# Designing a minibinder for a TnsA endonuclease N-terminal domain

A binder at this site has to cover exposed leucines and aromatic rings while accommodating the charged side chains beside them. The target is a TnsA endonuclease N-terminal domain-containing protein from Gammaproteobacteria, and the binder is a helical protein of 68 residues. All structures here are computed, and every verdict on binding is a prediction from a modelled interface, not a measurement.

Target sequence: MSEGESSFLYLAEFRDSVIDIREQFPLLPIDLSIKIANTLDLRHPTIPDSKVLNVLTMDCLLTCYDKHKGVWYEAVSVKSKAEDLADKRTAEKLDIERVWWELLGVPFRVYINTPENQTVVVN

Starting binder: QPYEEYVDSVFAKMLEIAKLMPELSPEERREYIRELLKIIASSSFKEMDEFLDFNLKKIKEYIRRKSQ

Predicted structure:
């Protein structure tokens, strides 16, 4: 777990609607993410120095509840800095993850761990 | 190769349902997502295909009735 993930988890626990947080949620079955990658004309990640395909994981999967809305989910990828998004391999991985959650109908977002985002606003 | 056919079928049905999501009520969307998340990692592609086929038919019927 990275420092950015720890910071995000701290802030997420302050949201009243968040009732559960799953960390490192695996995007299974792997053949689904492989199909997505091929459809996007992208190479699916492999384990370093290997041809073995690597299971993608979502940094955080939030389970949310509100008595009027019921239960819903939010998927979050956490990055330590905005410059990470400029890396081509990082962007390709995020595209696979985005489509995976879009196929499930779950909102997907990227959280960038900046000093501003680490500040808790109490009203 | 029945397995690969099920993977392609599951993908196509998930994509089609995703395109239909805006037509569903918020409650129906959440119920579908909740059930899908329960089975997606623990079911065979055949079982997922059957689940998706059932839900796709149900969603299309709901939309058809709503538009009348």
């Amino acid at each position: 777990m990275s420092e950015g993930e720890s910071s995000f988890l701290y802030l997420a626990e302050f949201r009243d609607s968040v009732i559960d947080i799953r960390e490192q949620f695996p995007l299974l079955p792997i053949d689904l993410s492989i199909k997505i990658a091929n459809t996007l004309d992208l190479r699916h990640p492999t384990i370093p120095d290997s041809k073995v395909l690597n299971v993608l994981t979502m940094d955080c999967l939030l389970t949310c509840y509100d008595k009027h809305k019921g239960v819903w989910y939010e998927a979050v990828s956490v990055k330590s800095k905005a410059e990470d998004l400029a890396d081509k391999r990082t962007a390709e991985k995020l595209d696979i993850e985005r489509v995976w959650w879009e196929l499930l109908g779950v909102p997907f977002r990227v959280y960038i761990n900046t000093p501003e985002n680490q500040t808790v606003v109490v009203n | 190769q029945p397995y690969e056919e099920y993977v392609d079928s599951v993908f196509a049905k998930m994509l089609e349902i995703a395109k239909l999501m805006p037509e569903l009520s918020p409650e129906e969307r959440r119920e579908y997502i909740r059930e899908l998340l329960k089975i997606i990692a623990s079911s065979s592609f055949k079982e997922m295909d059957e689940f998706l086929d059932f839900n796709l038919k149900k969603i299309k019927e709901y939309i058809r009735r709503k538009s009348q």

The binder's first helix lies along target D31 to T39 and reaches L103. Its second covers target V71, Y73, W100 and L104, and its third meets P29. Each mutant is made from and compared with the reference, the best design so far.

## The second helix and its neighbours

L to W at position 37 leaves the modelled interface about level. The leucine packs against target Y73 and L104, whereas the indole keeps Y73 and trades L104 for F25, L61 and W101. Binder M14 and I40 each lose a contact, which may offset the wider reach. The leucine stays.

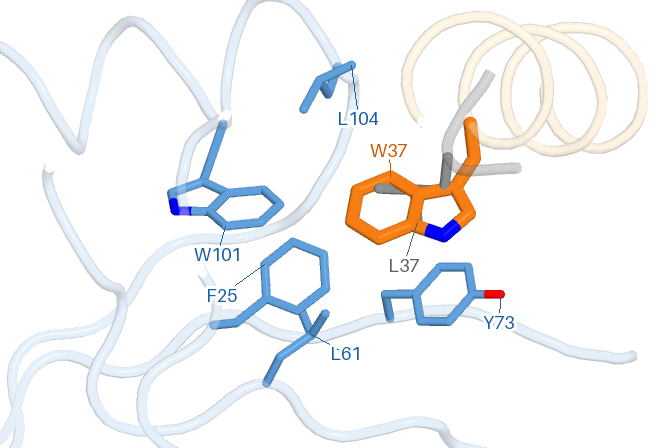
L to W at position 37 near target F25, L61, Y73, W101 and L104, with the old side chain gray, the new one orange and target residues blue. The close-ups each come from a single predicted structure, whose polar contacts are dashed; the description keeps to bonds found in a majority of the models.

With Y to N at position 3, I to Y at position 40 and M to L at position 48, the modelled interface deteriorates sharply. In the reference, Y3 hydrogen-bonds to target D31, I40 rests on W100 and L104, and M48 covers P29. The mutant cannot be placed reliably, and the cause could be any of these substitutions.

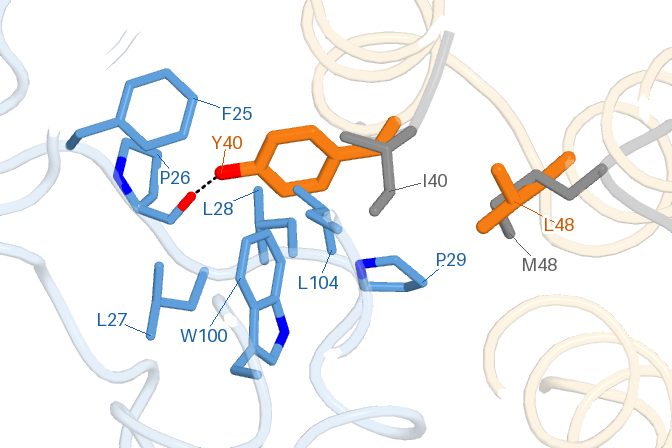
I to Y at position 40 and M to L at position 48, near target P29, W100 and L104.

## The first helix along target K35 and L103

Combining F to Q at position 11, L to M at position 15 and A to E at position 41 brings a large deterioration, with no dependable model of the complex. Binder F11 normally sits against target K35, I36, T39 and L103, while L15 shares L103 and A41 grazes L28. Losing the ring is a plausible cause, though this mutant does not isolate it.

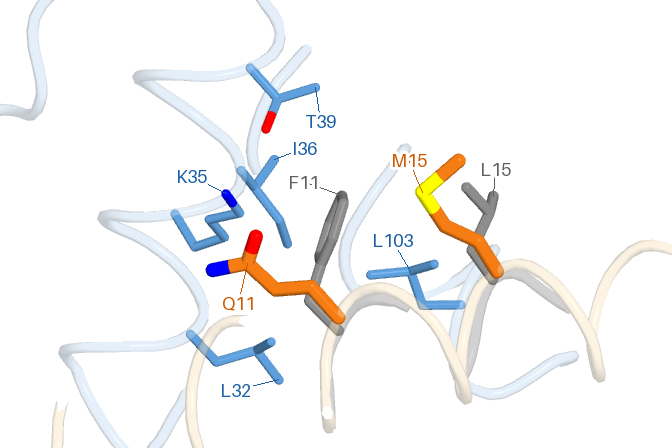
F to Q at position 11 and L to M at position 15, laid onto the reference pose near target K35, I36, T39 and L103.

F to R at position 11, on its own, makes the modelled interface deteriorate severely. No convincing placement emerges, probably because a positive charge now faces hydrophobic surface and target K35.

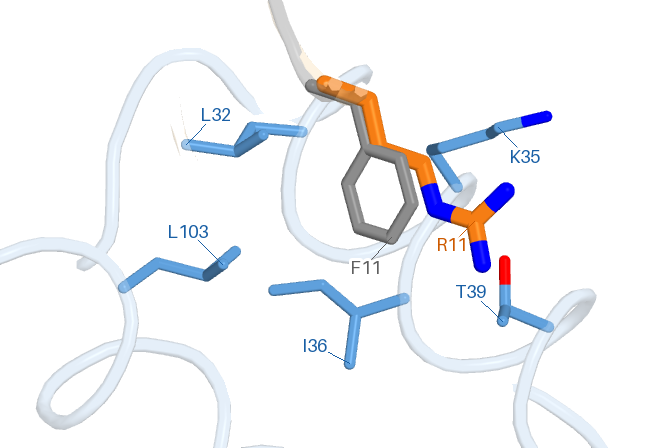
F to R at position 11, overlaid on the reference pose near target K35, I36, T39 and L103.

After D to W at position 8, the modelled interface again deteriorates greatly. The aspartate's salt bridge to target K35 is removed and the binding mode becomes uncertain. Either the lost charge or the added bulk could be responsible.

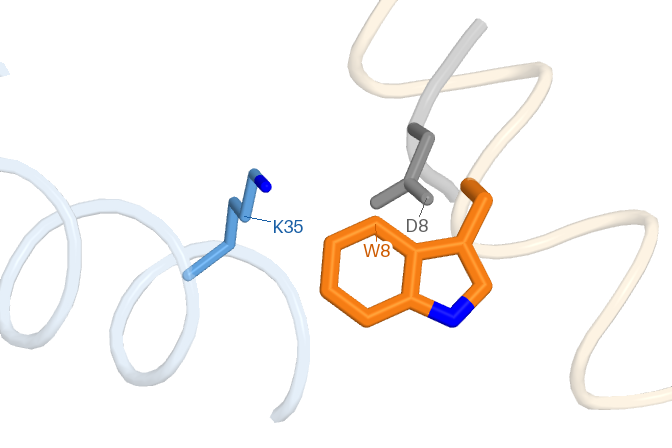
D to W at position 8, beside target K35.

## Around target P29, L103 and V71

Together, R to G at position 34, I to M at position 40 and F to Y at position 45 make little difference to the modelled interface. Position 34 only skims the target either way. M40 adds target P29 to its packing, Y45 adds a hydrogen bond to D31, and binder F11 exchanges T39 for L32. These gains bring no net benefit, and the reference stands.

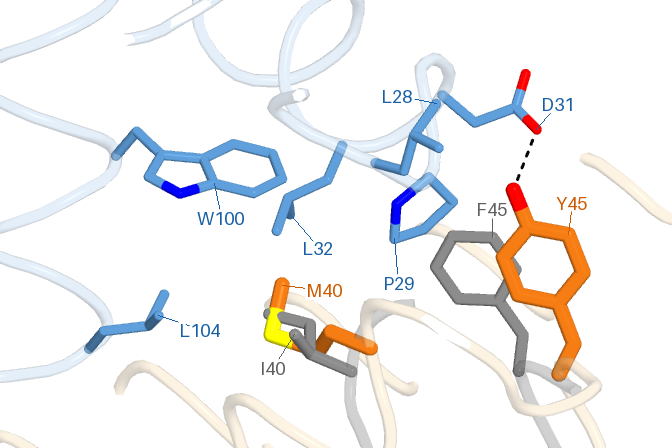
I to M at position 40 and F to Y at position 45, near target P29, D31, W100 and L104.

For F to W at position 11, the modelled interface deteriorates, though less drastically than with arginine. The indole touches the same target residues as the phenyl ring, while contacts shift along the binder's second helix. The contacts do not explain the loss, but a larger ring may fit less comfortably.

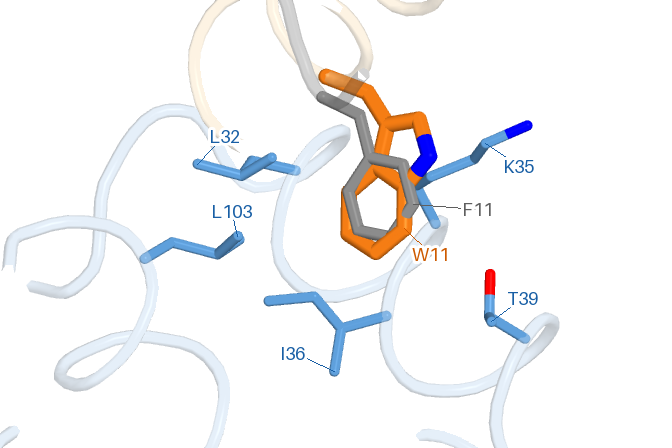
F to W at position 11, against target K35, I36, T39 and L103.

A steep deterioration follows M to E at position 21, R to M at position 30 and Y to A at position 32. Binder M21 and Y32 only brush target L104, while R30 packs on V71 and hydrogen-bonds to the K69 backbone. The mutant's placement is too uncertain to interpret, so no single substitution can be blamed.

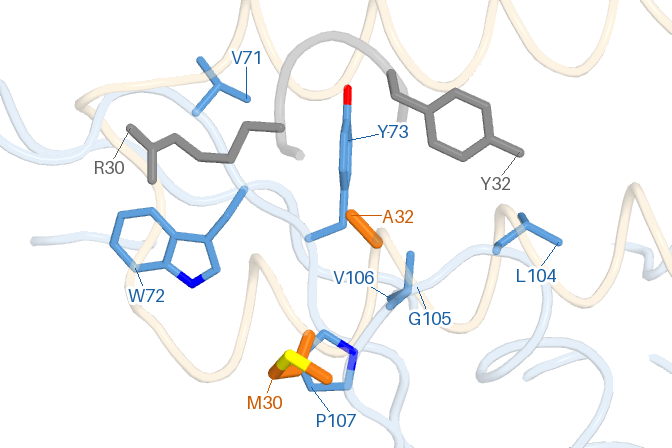
R to M at position 30 and Y to A at position 32, laid onto the reference pose near target V71, Y73 and L104.

## Target K35 and the F25 to L28 stretch

D to T at position 8 improves the modelled interface, and this mutant becomes the reference. Threonine gives up the salt bridge and scarcely reaches target K35, while binder L37 picks up F25. The reason for the gain is unclear, but the salt bridge appears dispensable, which points to bulk as the trouble with tryptophan.

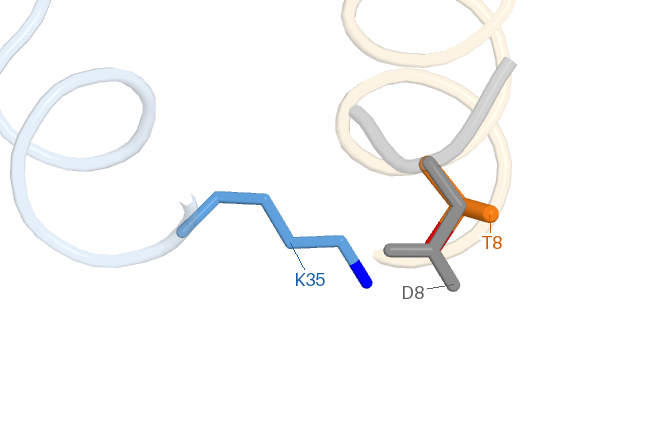
D to T at position 8, beside target K35.

With A to Q at position 41, the modelled interface improves greatly, and the substitution is carried forward. From the binder's loop, alanine only grazes target L28. Glutamine packs against F25, P26 and L28 and hydrogen-bonds to the P26 backbone. Its length probably lets it cover nonpolar surface while its amide satisfies an exposed carbonyl.

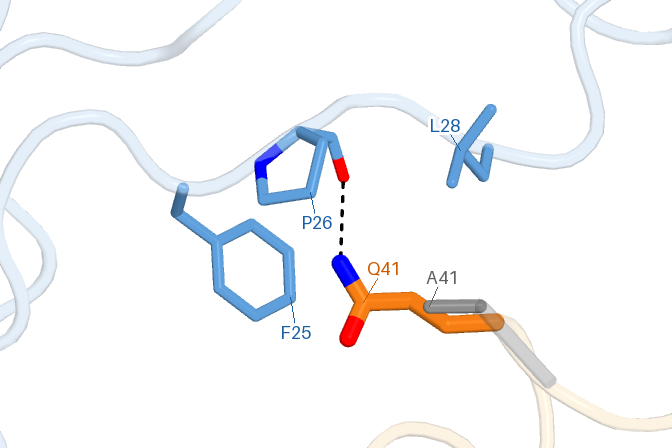
A to Q at position 41, near target F25, P26 and L28.

## The binder's helices and connecting loop

F to Q at position 11, now alone, causes a large deterioration and leaves no trustworthy complex. A flexible, polar side chain seems unable to replace the ring against target I36 and L103.

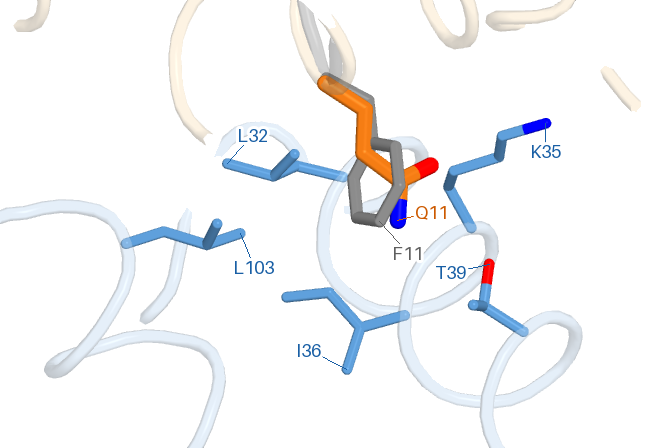
F to Q at position 11, overlaid on the reference pose near target K35, I36, T39 and L103.

The mutant with V to D at position 7 also shows a severe deterioration. Valine lies lightly against target D31 and K35, and the aspartate version cannot be placed with confidence. Repulsion from D31 is a reasonable guess.

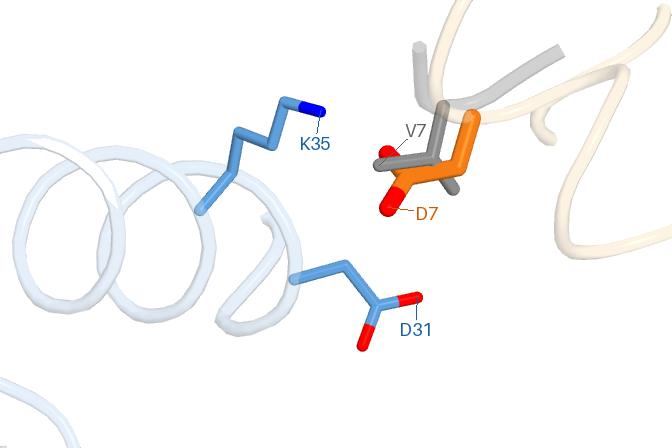
V to D at position 7, near target D31 and K35.

R to K at position 29 leaves the modelled interface essentially unchanged. Neither side chain makes lasting contact with the target, and the arginine is retained.

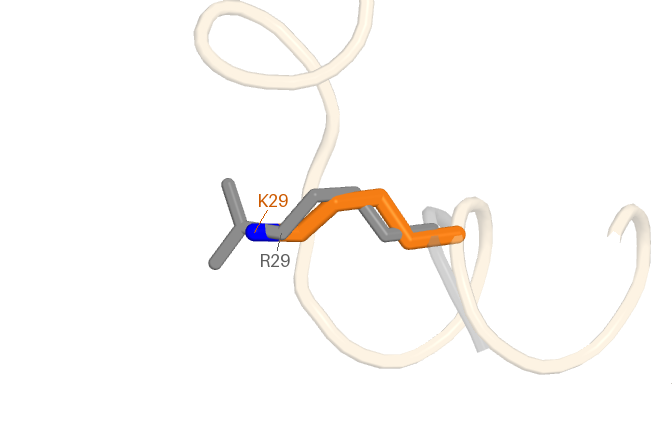
R to K at position 29, with no target residue close enough to draw.

When V to A at position 7, F to Y at position 11 and I to V at position 40 come together, the modelled interface deteriorates heavily. Y11 keeps the ring's partners, but A7 no longer reaches target D31, V40 loses L104, and binder Q41 stops packing on P26. Thinner packing or the added hydroxyl could each contribute.

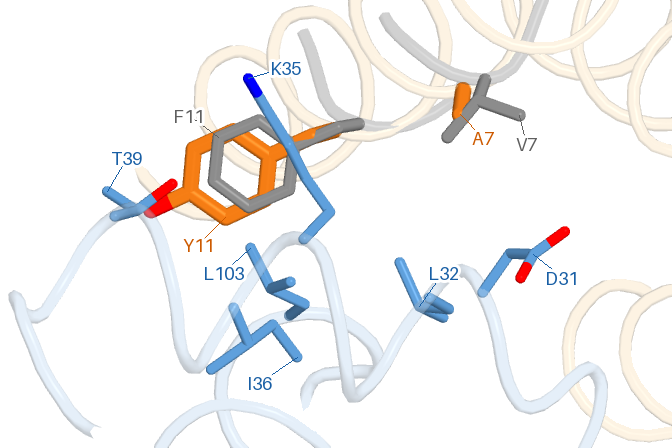
F to Y at position 11 and V to A at position 7, near target D31, K35, I36 and L103.

L to V at position 37, Q to W at position 41 and F to M at position 45 produce a major deterioration, with no credible placement. They alter the packing on target Y73, W101 and L104, remove the amide that bonds to P26, and take the ring off P29. Their separate costs are unknown.

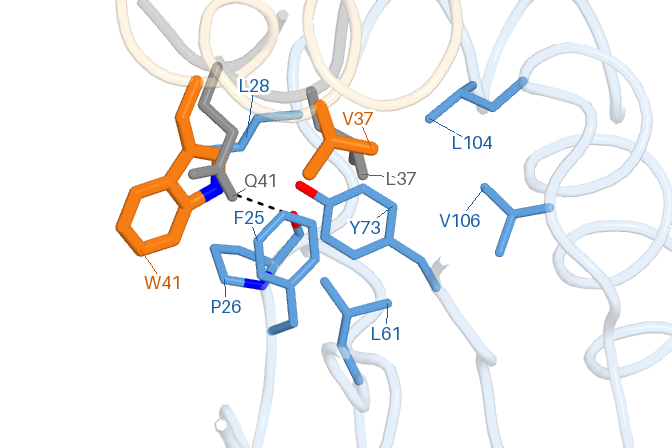
Q to W at position 41 and L to V at position 37, near target F25, P26, Y73 and L104.

With T to D at position 8, L to K at position 15 and R to A at position 30, the modelled interface improves, giving a new reference. D8 restores the salt bridge to target K35, and K15 still packs on L103, presumably through its methylenes. A30 keeps V71 but gives up K69. Binder I33 moves from target G105 to V106, and L37 gains L61. No substitution can claim the credit alone, especially since threonine outperformed aspartate earlier.

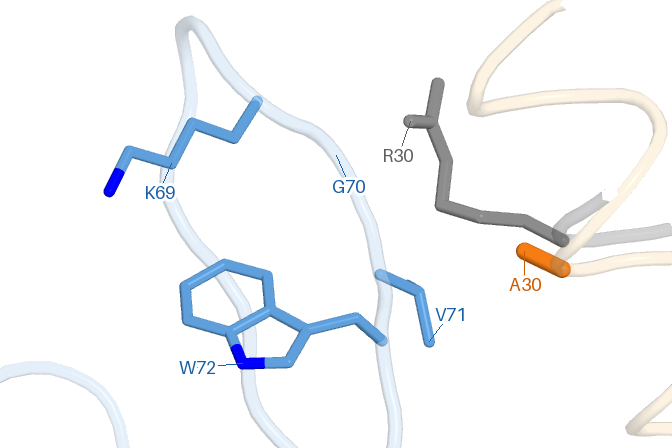
R to A at position 30, near target K69 and V71.

## What the target asks of a binder

That last mutant is the best overall, with a confidently modelled interface that improves greatly on the start. Its net substitutions are L to K at position 15, R to A at position 30 and A to Q at position 41.

Final binder: QPYEEYVDSVFAKMKEIAKLMPELSPEERAEYIRELLKIIQSSSFKEMDEFLDFNLKKIKEYIRRKSQ

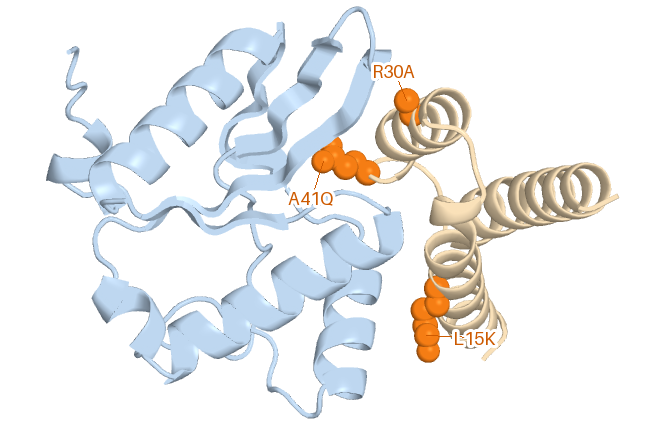
The final complex, with the target pale blue, the binder pale orange and side chains that differ from the start as orange spheres.

The predictions favor phenylalanine at binder position 11, against target I36 and L103, and glutamine at 41, reaching the P26 backbone. Between them, the best model covers target Y73, W100 and L104 with hydrophobic M14, I33, L36, L37 and I40. Binder Y3, F45 and M48 complete the interface around target P29 and D31, although these were changed only in combinations.

Position 8 accepts a compact polar side chain, with or without a salt bridge, and the arginine's hydrogen bond at 30 is not essential. The predictions argue against polar, charged or larger residues at 11, tryptophan at 8, and aspartate at 7, close to target D31.